Engineer: What is the target, and where does the binder sit on it?

Analyst: It is a bacterial protein containing a DUF1937 domain. The site is a mostly helical surface with adjoining loops, mixing charged and hydrophobic side chains. Every structure and outcome here is computed rather than measured, with effects on binding read from how the modelled interfaces score.

Engineer: The target sequence is MEKGLYYLAMPYQGTEEEKKYRTELSLKAVTEFLRQGIHVFAPLNYVNKIAEELALPSLEKRRGIVLPYLLDFLRVSKGMVVISMDGWENSWGVQQELKFCHEMQIPIYNMKPEQIYDDLAKILSAPLDQKQLNELLE

The starting antibody Fv is VH: QVQLQQSGAELMKPGASVKISCKATGYTFTKYKIAWVKQRPGHGLEWIGEIEPKKGKTNYNEKFKGKATFTADTSSNTAYMQLSSLTSEDSAVYYCARQPLGTRAFAYWGQGTTLTVSS VL: DIQMTQTTSSLSASLGDRVTISCRASQDVYNLLNWYQQKPDGTVKLLIYYAYTLRSGVPSRFSGSGSGTDYSLTISNLEQEDIATYFCQQFSEDTVTFGGGTKLEIK

In silico complex, binder last:
């Protein structure tokens, strides 16, 4: 596992209950990474209030403004960790981040929600291979 | 491998109707929309509209309402565009393109179908 | 409808040059803008989506820039295969519109 900044990706959009769960899960994951000495940037815990303050008229317009900002964080990250809860493969946001990592050759690591309290350095030692990544890209 | 194969060139008389096909292979047809685009010589690209094959839902550019009609056959993975009451202004190359449900980025295009309307 | 204007309809440049193609929208499109390449044989390819994001498989010499109403496509180190017409396209409204195109030729 290399030291440095990692980017934490996971699906967000859904019912209000799903959004609440995912935001709380993201916070728990960031906190546990920090306890284990691993630094991650998590969009869900950073940009949600910013996106609300932008007050743009649609989700799609909001995505247009926010996506480049998030990709700038990803560009400087040593790798991306994806929390692979049900439906993560079809998340618009996760798909944009996967495509970006593929183009920029940024390593991608997969983690299930129940693995948040595992040895996270071990998870960060096993990136997705090219075949796995190709199966996920649209 | 994603492919959109369009029907061949058409030579038509004014007042007739034509139906252009767009056969999709290499992906799940019902997961994506099909967009239709017109290109006249010396002109840019004009979006005609789109169809969501699963639901049959269409969205037309107002300019083409009454001119173009979209259908899709999920059993043959083929989208169709019918152009009615043809005039010389309908002479163009017509493209189909695959579009994700949540965005209008046209990553895969058909080869184009040339329509010539002449007296 | 949102009008997309590419004021330069034709552009000539030399191999190895840096070329910038401009696109102006009649109103803010919020980075909901794509760039396409149409080869002389009619083949159309998506190059860039969401104003900046390079499609997988597109050479890194292509890049997008801009915001609001003003966007650009830049080709660094121009190659022979880049002979094509380039279109911008917005999707910030229900009706999609394209720019008029910029034809790029090699001197």
């Amino acid at each position: 596992m290399e030291k440095g900044l990692y980017y934490l990706a996971m699906p967000y959009q859904g019912t209000e209950e799903e959004k609440k769960y995912r935001t709380e899960l993201s916070l728990k994951a960031v906190t546990e990474f920090l306890r284990q000495g691993i630094h991650v940037f998590a969009p869900l815990n950073y940009v949600n209030k910013i996106a609300e303050e932008l007050a743009l008229p649609s989700l799609e317009k909001r995505r247009g403004i926010v996506l480049p900002y998030l990709l700038d964080f990803l560009r400087v990250s040593k790798g991306m960790v994806v929390i692979s809860m049900d439906g993560w493969e079809n998340s618009w946001g996760v798909q944009q981040e996967l495509k970006f990592c593929h183009e920029m050759q940024i390593p991608i690591y997969n983690m299930k929600p129940e693995q948040i309290y595992d040895d996270l350095a071990k998870i960060l030692s096993a990136p997705l291979d090219q075949k796995q990544l190709n199966e996920l890209l649209e | 491998q994603v492919q959109l194969q369009q029907s061949g060139a058409e030579l038509m008389k004014p007042g007739a109707s034509v139906k252009i096909s767009c056969k999709a292979t290499g992906y799940t047809f019902t997961k994506y929309k099909i967009a239709w685009v017109k290109q006249r010589p010396g002109h840019g690209l004009e979006w005609i509209g789109e169809i969501e094959p699963k639901k049959g839902k269409t969205n037309y550019n107002e300019k083409f309402k009454g001119k173009a009609t979209f259908t899709a056959d999920t059993s043959s993975n083929t989208a169709y565009m019918q152009l009615s009451s043809l005039t010389s202004e309908d002479s163009a190359v017509y493209y189909c393109a695959r579009q994700p449900l949540g965005t209008r980025a046209f990553a895969y295009w058909g080869q184009g179908t040339t329509l010539t309307v002449s007296s | 409808d949102i009008q997309m204007t590419q004021t330069t309809s034709s552009l000539s440049a030399s191999l190895g040059d840096r070329v910038t193609i401009s696109c102006r929208a009649s109103q803010d499109v919020y980075n909901l803008l794509n760039w396409y390449q149409q080869k002389p044989d009619g083949t159309v390819k998506l190059l860039i989506y969401y104003a900046y994001t390079l499609r997988s498989g597109v050479p890194s010499r292509f890049s997008g820039s801009g915001s609001g109403t003003d966007y650009s496509l830049t080709i660094s180190n121009l190659e022979q295969e880049d002979i094509a017409t380039y279109f911008c396209q917005q999707f910030s409204e229900d009706t999609v519109t394209f720019g008029g195109g910029t034809k790029l030729e090699i001197k």

What holds them together?

Analyst: I number each chain sequentially and mark antibody residues HC for heavy chain or LC for light chain; unmarked residues are the target's. The starting contacts come mainly from the LC loops, which cover the stretch from Leu56 to Pro68 and also reach Trp92 and His102.

Engineer: One design puts tryptophan in place of both LC Tyr49, a framework residue grazing Gln96 and Lys99, and LC Tyr52, which rests on Pro68 from CDR-L2. How does it fare?

Analyst: It is expected to hurt. No reliable binding pose emerges. The larger rings may crowd the interface, though neither swap can be blamed individually.

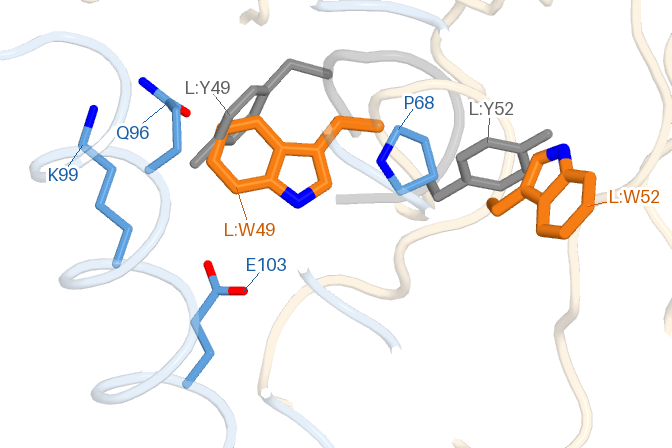
Tryptophan in place of LC Tyr49 and LC Tyr52 near Pro68, Gln96, Lys99 and Glu103, with old side chains gray, new ones orange and target residues blue. Here and below, any dashes link polar atoms that lie close in one sampled model; the text counts only contacts that most of the models share.

Engineer: What about alanine in place of LC Ser92, in CDR-L3? The serine just brushes Lys61.

Analyst: That is predicted to be harmful, and the antibody's placement becomes uncertain. So light a contact doesn't explain it; perhaps the hydroxyl helps shape the loop.

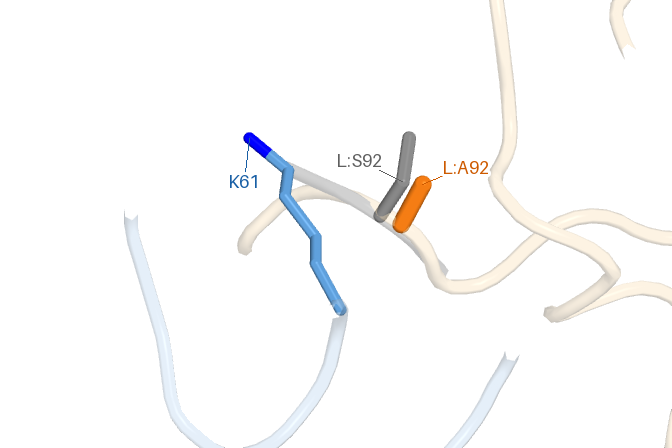
Alanine in place of LC Ser92, beside Lys61.

Engineer: Take arginine in place of LC Tyr50, with valine in place of LC Phe91. The CDR-L2 tyrosine lies against Gly64, Leu67 and Trp92, and the CDR-L3 phenylalanine against Glu60.

Analyst: The design is inferior by the score, with no dependable pose. Two aromatic rings go at once, and the lost packing at either could matter.

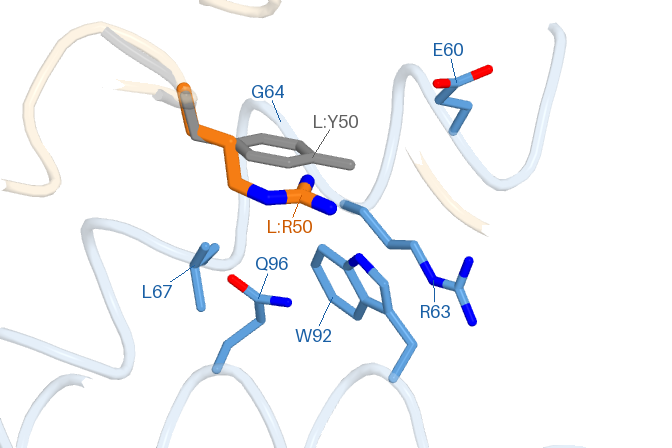
Arginine in place of LC Tyr50, overlaid on the earlier pose near Gly64, Leu67 and Trp92.

Engineer: And lysine in place of LC Leu32, plus histidine in place of LC Ser56? The CDR-L1 leucine packs against Glu60 and Lys61, while the CDR-L2 serine hydrogen-bonds to His102.

Analyst: This is expected to be a weaker binder, and its pose is unresolved. Lysine might pair with Glu60, but it also brings positive charge next to Lys61. That, or disturbing the serine's bond, could be the cost.

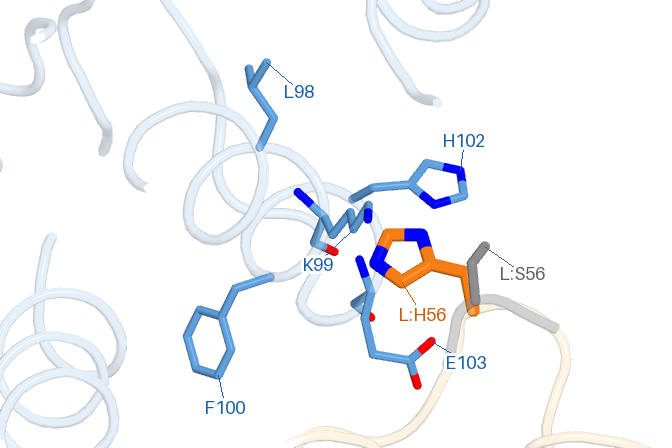
Histidine in place of LC Ser56, overlaid on the earlier pose near Lys99, His102 and Glu103.

Engineer: Suppose the only swap is valine in place of LC Tyr50, the ring against Gly64, Leu67 and Trp92.

Analyst: It is predicted to be harmful, leaving no trustworthy pose. Valine is hydrophobic but short, so I infer that this spot needs the ring's reach and flat face. The starting design remains the current lead.

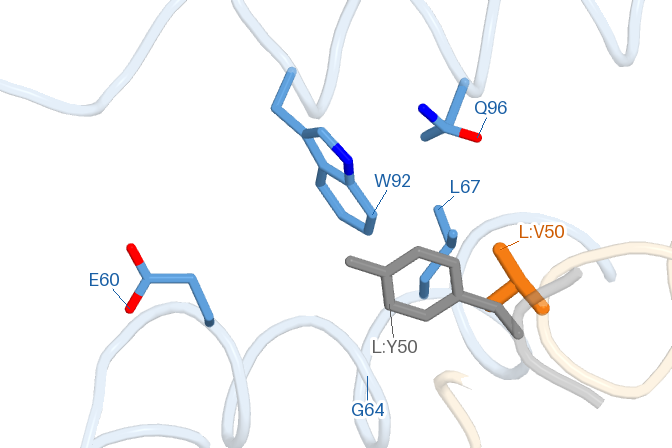
Valine in place of LC Tyr50, near Gly64, Leu67 and Trp92.

Engineer: What about isoleucine in place of LC Thr53, in CDR-L2? The threonine makes only glancing contact with Leu67 and Leu71.

Analyst: That is expected to help, and it becomes the current lead. Isoleucine settles against Leu67, Pro68 and Leu71. It keeps threonine's branched shape but trades the hydroxyl for more hydrocarbon, which probably suits this greasy patch.

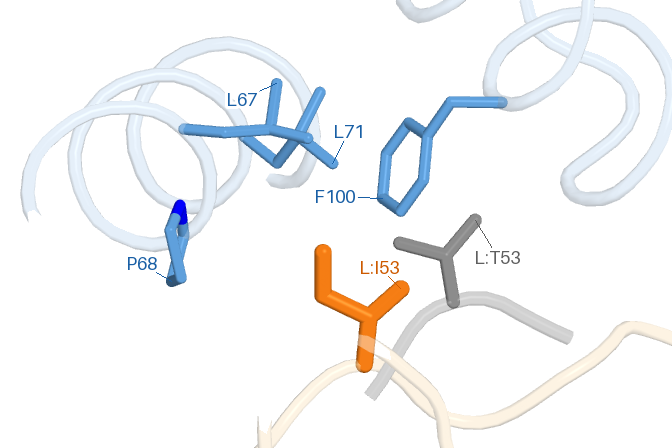
Isoleucine in place of LC Thr53, among Leu67, Pro68, Leu71 and Phe100.

Engineer: On that lead, consider tryptophan in place of LC Leu32, which now touches Glu60, Lys61 and Gly64.

Analyst: It is expected to hurt badly. The model finds no convincing arrangement. Leucine already lies close against the helix, where there may be no room for a double ring.

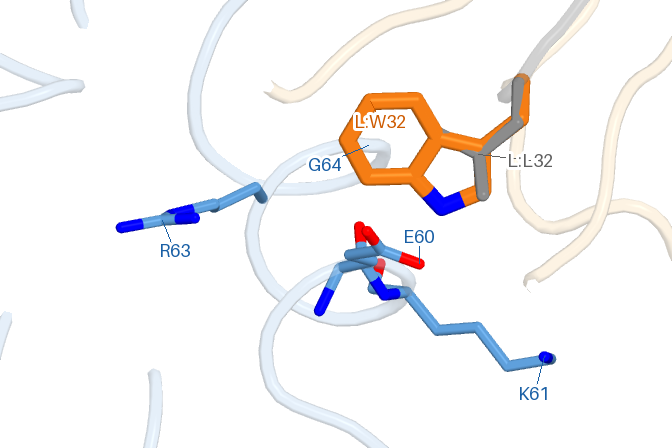
Tryptophan in place of LC Leu32, overlaid on the earlier pose near Glu60, Lys61 and Gly64.

Engineer: Then how about proline in place of that same LC Leu32, and phenylalanine in place of LC Tyr49, which has no consistent target contact in the current lead?

Analyst: The pair is far inferior by the score, without a reliable pose. Proline could distort CDR-L1 and give up leucine's packing, but the missing tyrosine hydroxyl may contribute too.

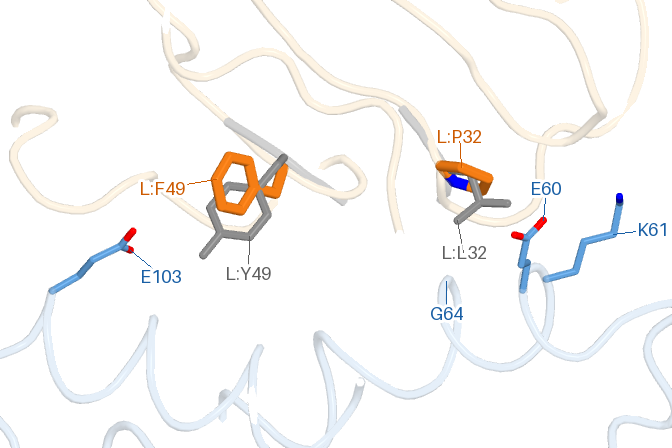
Proline in place of LC Leu32 and phenylalanine in place of LC Tyr49, overlaid on the earlier pose near Glu60, Lys61, Gly64 and Glu103.

Engineer: In CDR-H3, what does serine in place of HC Pro100 do? The proline skims Lys99.

Analyst: It is predicted to be helpful, so it joins LC Ile53 in the current lead. The serine makes no lasting target contact, so contacts don't account for the gain. Removing proline's backbone constraint may let the loop sit better.

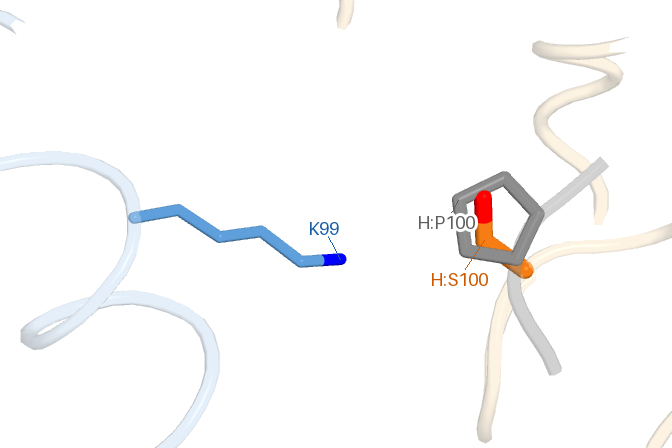
Serine in place of HC Pro100, near Lys99.

Engineer: Consider arginine in place of LC Asn31, in CDR-L1. The asparagine sits on Gly64 and hydrogen-bonds to its backbone.

Analyst: That is expected to be a much weaker binder, with no settled pose. Glycine leaves the helix backbone exposed to a compact polar partner, and long, charged arginine probably fits that close approach poorly.

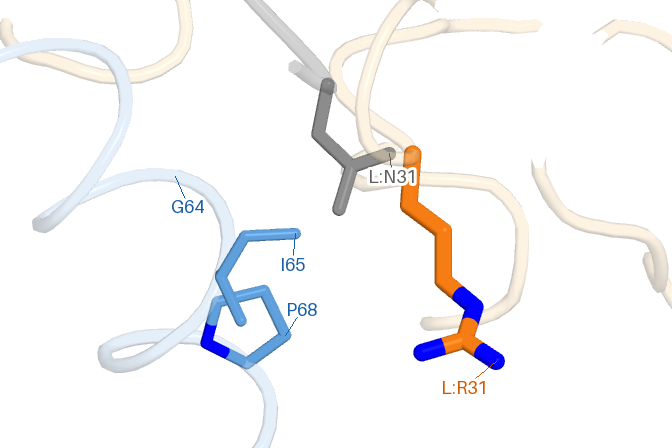
Arginine in place of LC Asn31, near Gly64, Ile65 and Pro68.

Engineer: What about asparagine in place of HC Leu101, which grazes Trp92 from CDR-H3, together with aspartate in place of LC Tyr50, the ring on Gly64, Leu67 and Trp92?

Analyst: They are predicted to be very harmful, and the docking is uncertain. Both put small polar groups by a largely nonpolar surface. Losing the tyrosine fits the earlier results there, though its share isn't isolated.

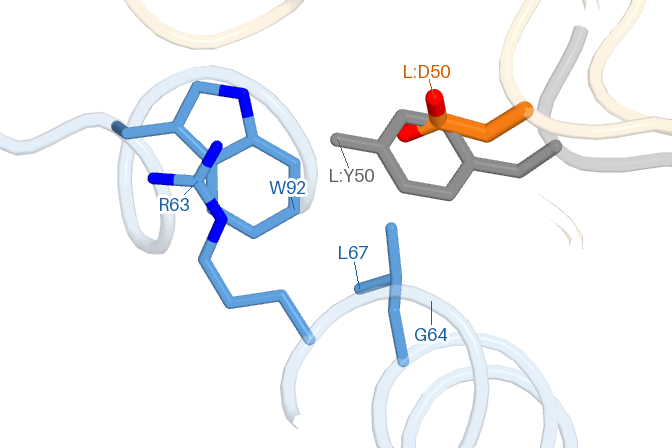
Aspartate in place of LC Tyr50, near Arg63, Gly64, Leu67 and Trp92.

Engineer: Another design has tryptophan in place of LC Tyr30 and asparagine in place of LC Ser92. The CDR-L1 tyrosine packs against Leu56, Lys61 and Ile65, and the serine's backbone now hydrogen-bonds to Lys61.

Analyst: By the score it is far inferior, and no pose is credible. Both residues grow, possibly crowding Lys61. Asparagine could in principle keep a backbone bond, but only if the loop holds its shape.

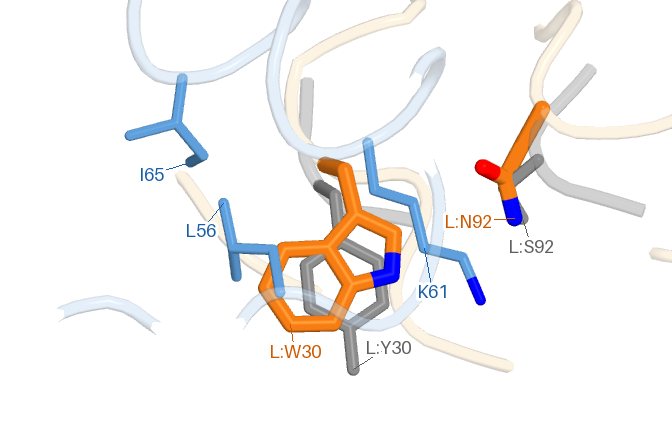
Tryptophan in place of LC Tyr30 and asparagine in place of LC Ser92, around Leu56, Lys61 and Ile65.

Engineer: And asparagine in place of LC Phe91, with serine in place of LC Glu93? In CDR-L3, the ring now only brushes Glu60, while the glutamate forms a salt bridge with Lys61.

Analyst: This is expected to hurt a great deal. There is no dependable pose to inspect. Serine cannot supply the charge that pairs with Lys61, and the ring may also support the loop, so either loss is plausible.

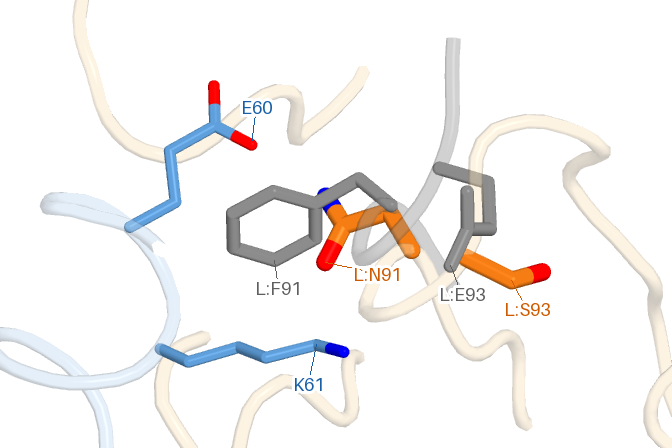
Asparagine in place of LC Phe91 and serine in place of LC Glu93, near Glu60 and Lys61.

Engineer: What happens with histidine in place of LC Asn31, the residue bonded to the Gly64 backbone?

Analyst: It is predicted to be harmful, though less so than arginine. Histidine keeps the hydrogen bond and packs against both Gly64 and Ile65, so the contacts don't explain the drop. Both results suggest that compact asparagine fits better.

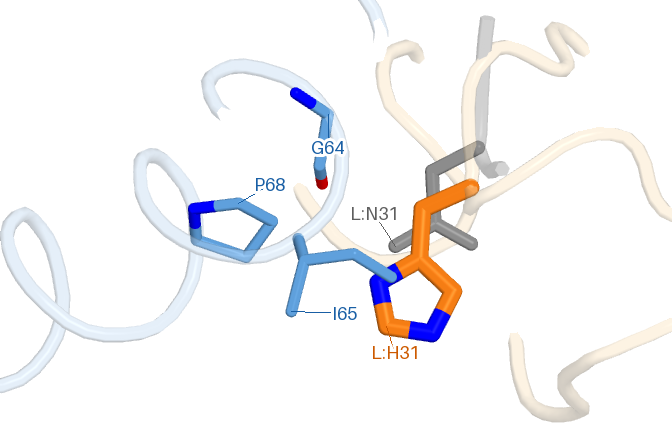
Histidine in place of LC Asn31, near Gly64, Ile65 and Pro68.

Engineer: In CDR-H3, take phenylalanine in place of HC Leu101 and glutamate in place of HC Ala107. The leucine grazes Trp92, and the alanine has no regular target contact.

Analyst: This is expected to be a much stronger binder, and both swaps enter the current lead. The phenylalanine packs against Asn90, Trp92 and Gln95, and its backbone hydrogen-bonds to Gln96. The glutamate forms a salt bridge with Lys99, which also gains a hydrogen bond from HC Ser100. Broader packing and charge pairing probably both count, but I can't divide the credit.

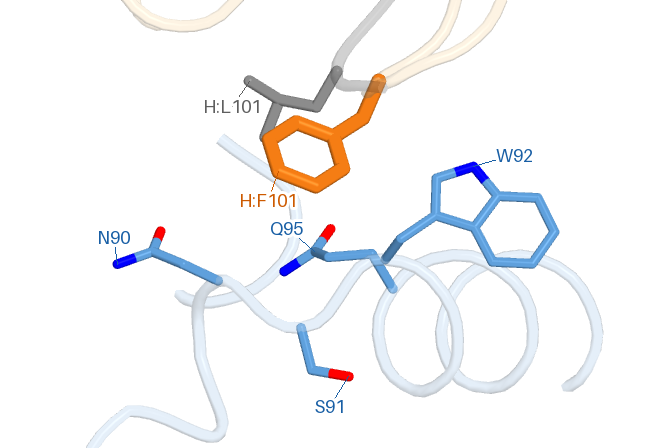
Phenylalanine in place of HC Leu101, near Asn90, Ser91, Trp92 and Gln95.

Engineer: What about phenylalanine in place of HC Tyr32 and aspartate in place of HC Thr103? The CDR-H1 tyrosine now hydrogen-bonds to the Leu137 backbone and packs on Glu138, while the CDR-H3 threonine lightly touches Trp92.

Analyst: The design is superior by the score and becomes the current lead. Phenylalanine loses that bond and only skims Leu137 and Glu138, but aspartate packs against Trp92 and hydrogen-bonds to it, plausibly through the indole NH. Elsewhere, LC Tyr49 gains packing on Lys99 and a hydrogen bond to Glu103, while hydrogen bonds from HC Ser100 to Lys99 and from the HC Gly102 backbone to Trp92 disappear. The gain seems to be a net effect, attributable to neither swap alone.

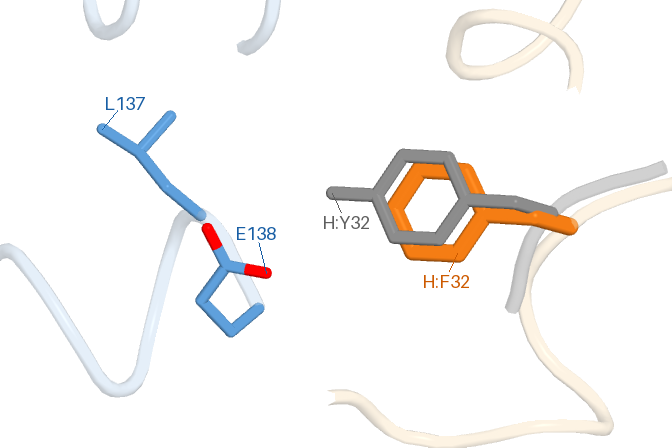
Phenylalanine in place of HC Tyr32, near Leu137 and Glu138.

Engineer: Consider leucine in place of HC Phe101, which lies on Asn90, Trp92 and Gln95, plus serine in place of LC Tyr52, which rests on Pro68.

Analyst: That is expected to hurt, so the current lead stands. Leucine has a backbone hydrogen bond to Gln96 but lacks the ring's packing. Serine scarcely reaches Pro68, although LC Ile53 picks up contact there. Two lost aromatic surfaces are the likely reason, in unknown proportion.

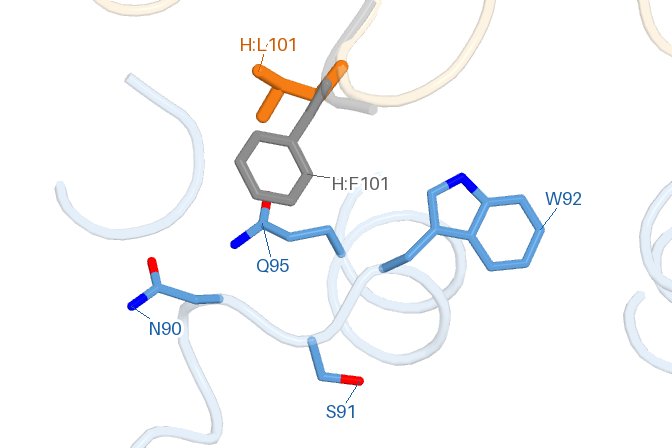
Leucine in place of HC Phe101, near Asn90, Ser91, Trp92 and Gln95.

Engineer: Which design is best overall?

Analyst: The one carrying LC Ile53 with HC Phe32, Ser100, Phe101, Asp103 and Glu107. It is far superior to the start by the score, and its interface is predicted with confidence. Its sequence is VH: QVQLQQSGAELMKPGASVKISCKATGYTFTKFKIAWVKQRPGHGLEWIGEIEPKKGKTNYNEKFKGKATFTADTSSNTAYMQLSSLTSEDSAVYYCARQSFGDRAFEYWGQGTTLTVSS VL: DIQMTQTTSSLSASLGDRVTISCRASQDVYNLLNWYQQKPDGTVKLLIYYAYILRSGVPSRFSGSGSGTDYSLTISNLEQEDIATYFCQQFSEDTVTFGGGTKLEIK

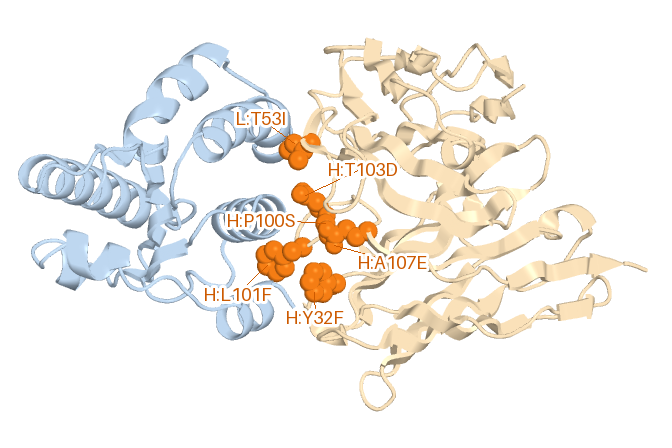
The whole final complex, with the target pale blue, the binder pale orange and side chains that differ from the start as orange spheres.

Engineer: So what does this target want from a binder?

Analyst: Along the helix around Gly64, the predictions favor keeping the original close fit: aromatic LC Tyr30, Tyr50 and Tyr52, compact polar LC Asn31, medium hydrophobic LC Leu32, and small LC Ser92 with acidic LC Glu93 at Lys61. They favor a branched hydrophobe at LC position 53, which ends up against Leu71 and Phe100.

In CDR-H3, they favor serine over proline at HC position 100, an aromatic ring at 101 and a hydrogen-bond acceptor at 103 beside Trp92, and an acid at 107 facing Lys99, though the last three are supported only by paired swaps. LC Tyr49 and LC Ser56 meet Glu103, while HC Thr28 and HC Lys31 hydrogen-bond to the backbone of the target's tail.

The predictions argue against added bulk at LC positions 31 and 32, removing the LC Tyr50 ring, or changing LC Ser92. Less certainly, they also disfavor enlarging the contacting LC tyrosines to tryptophan or giving up the salt bridge to Lys61.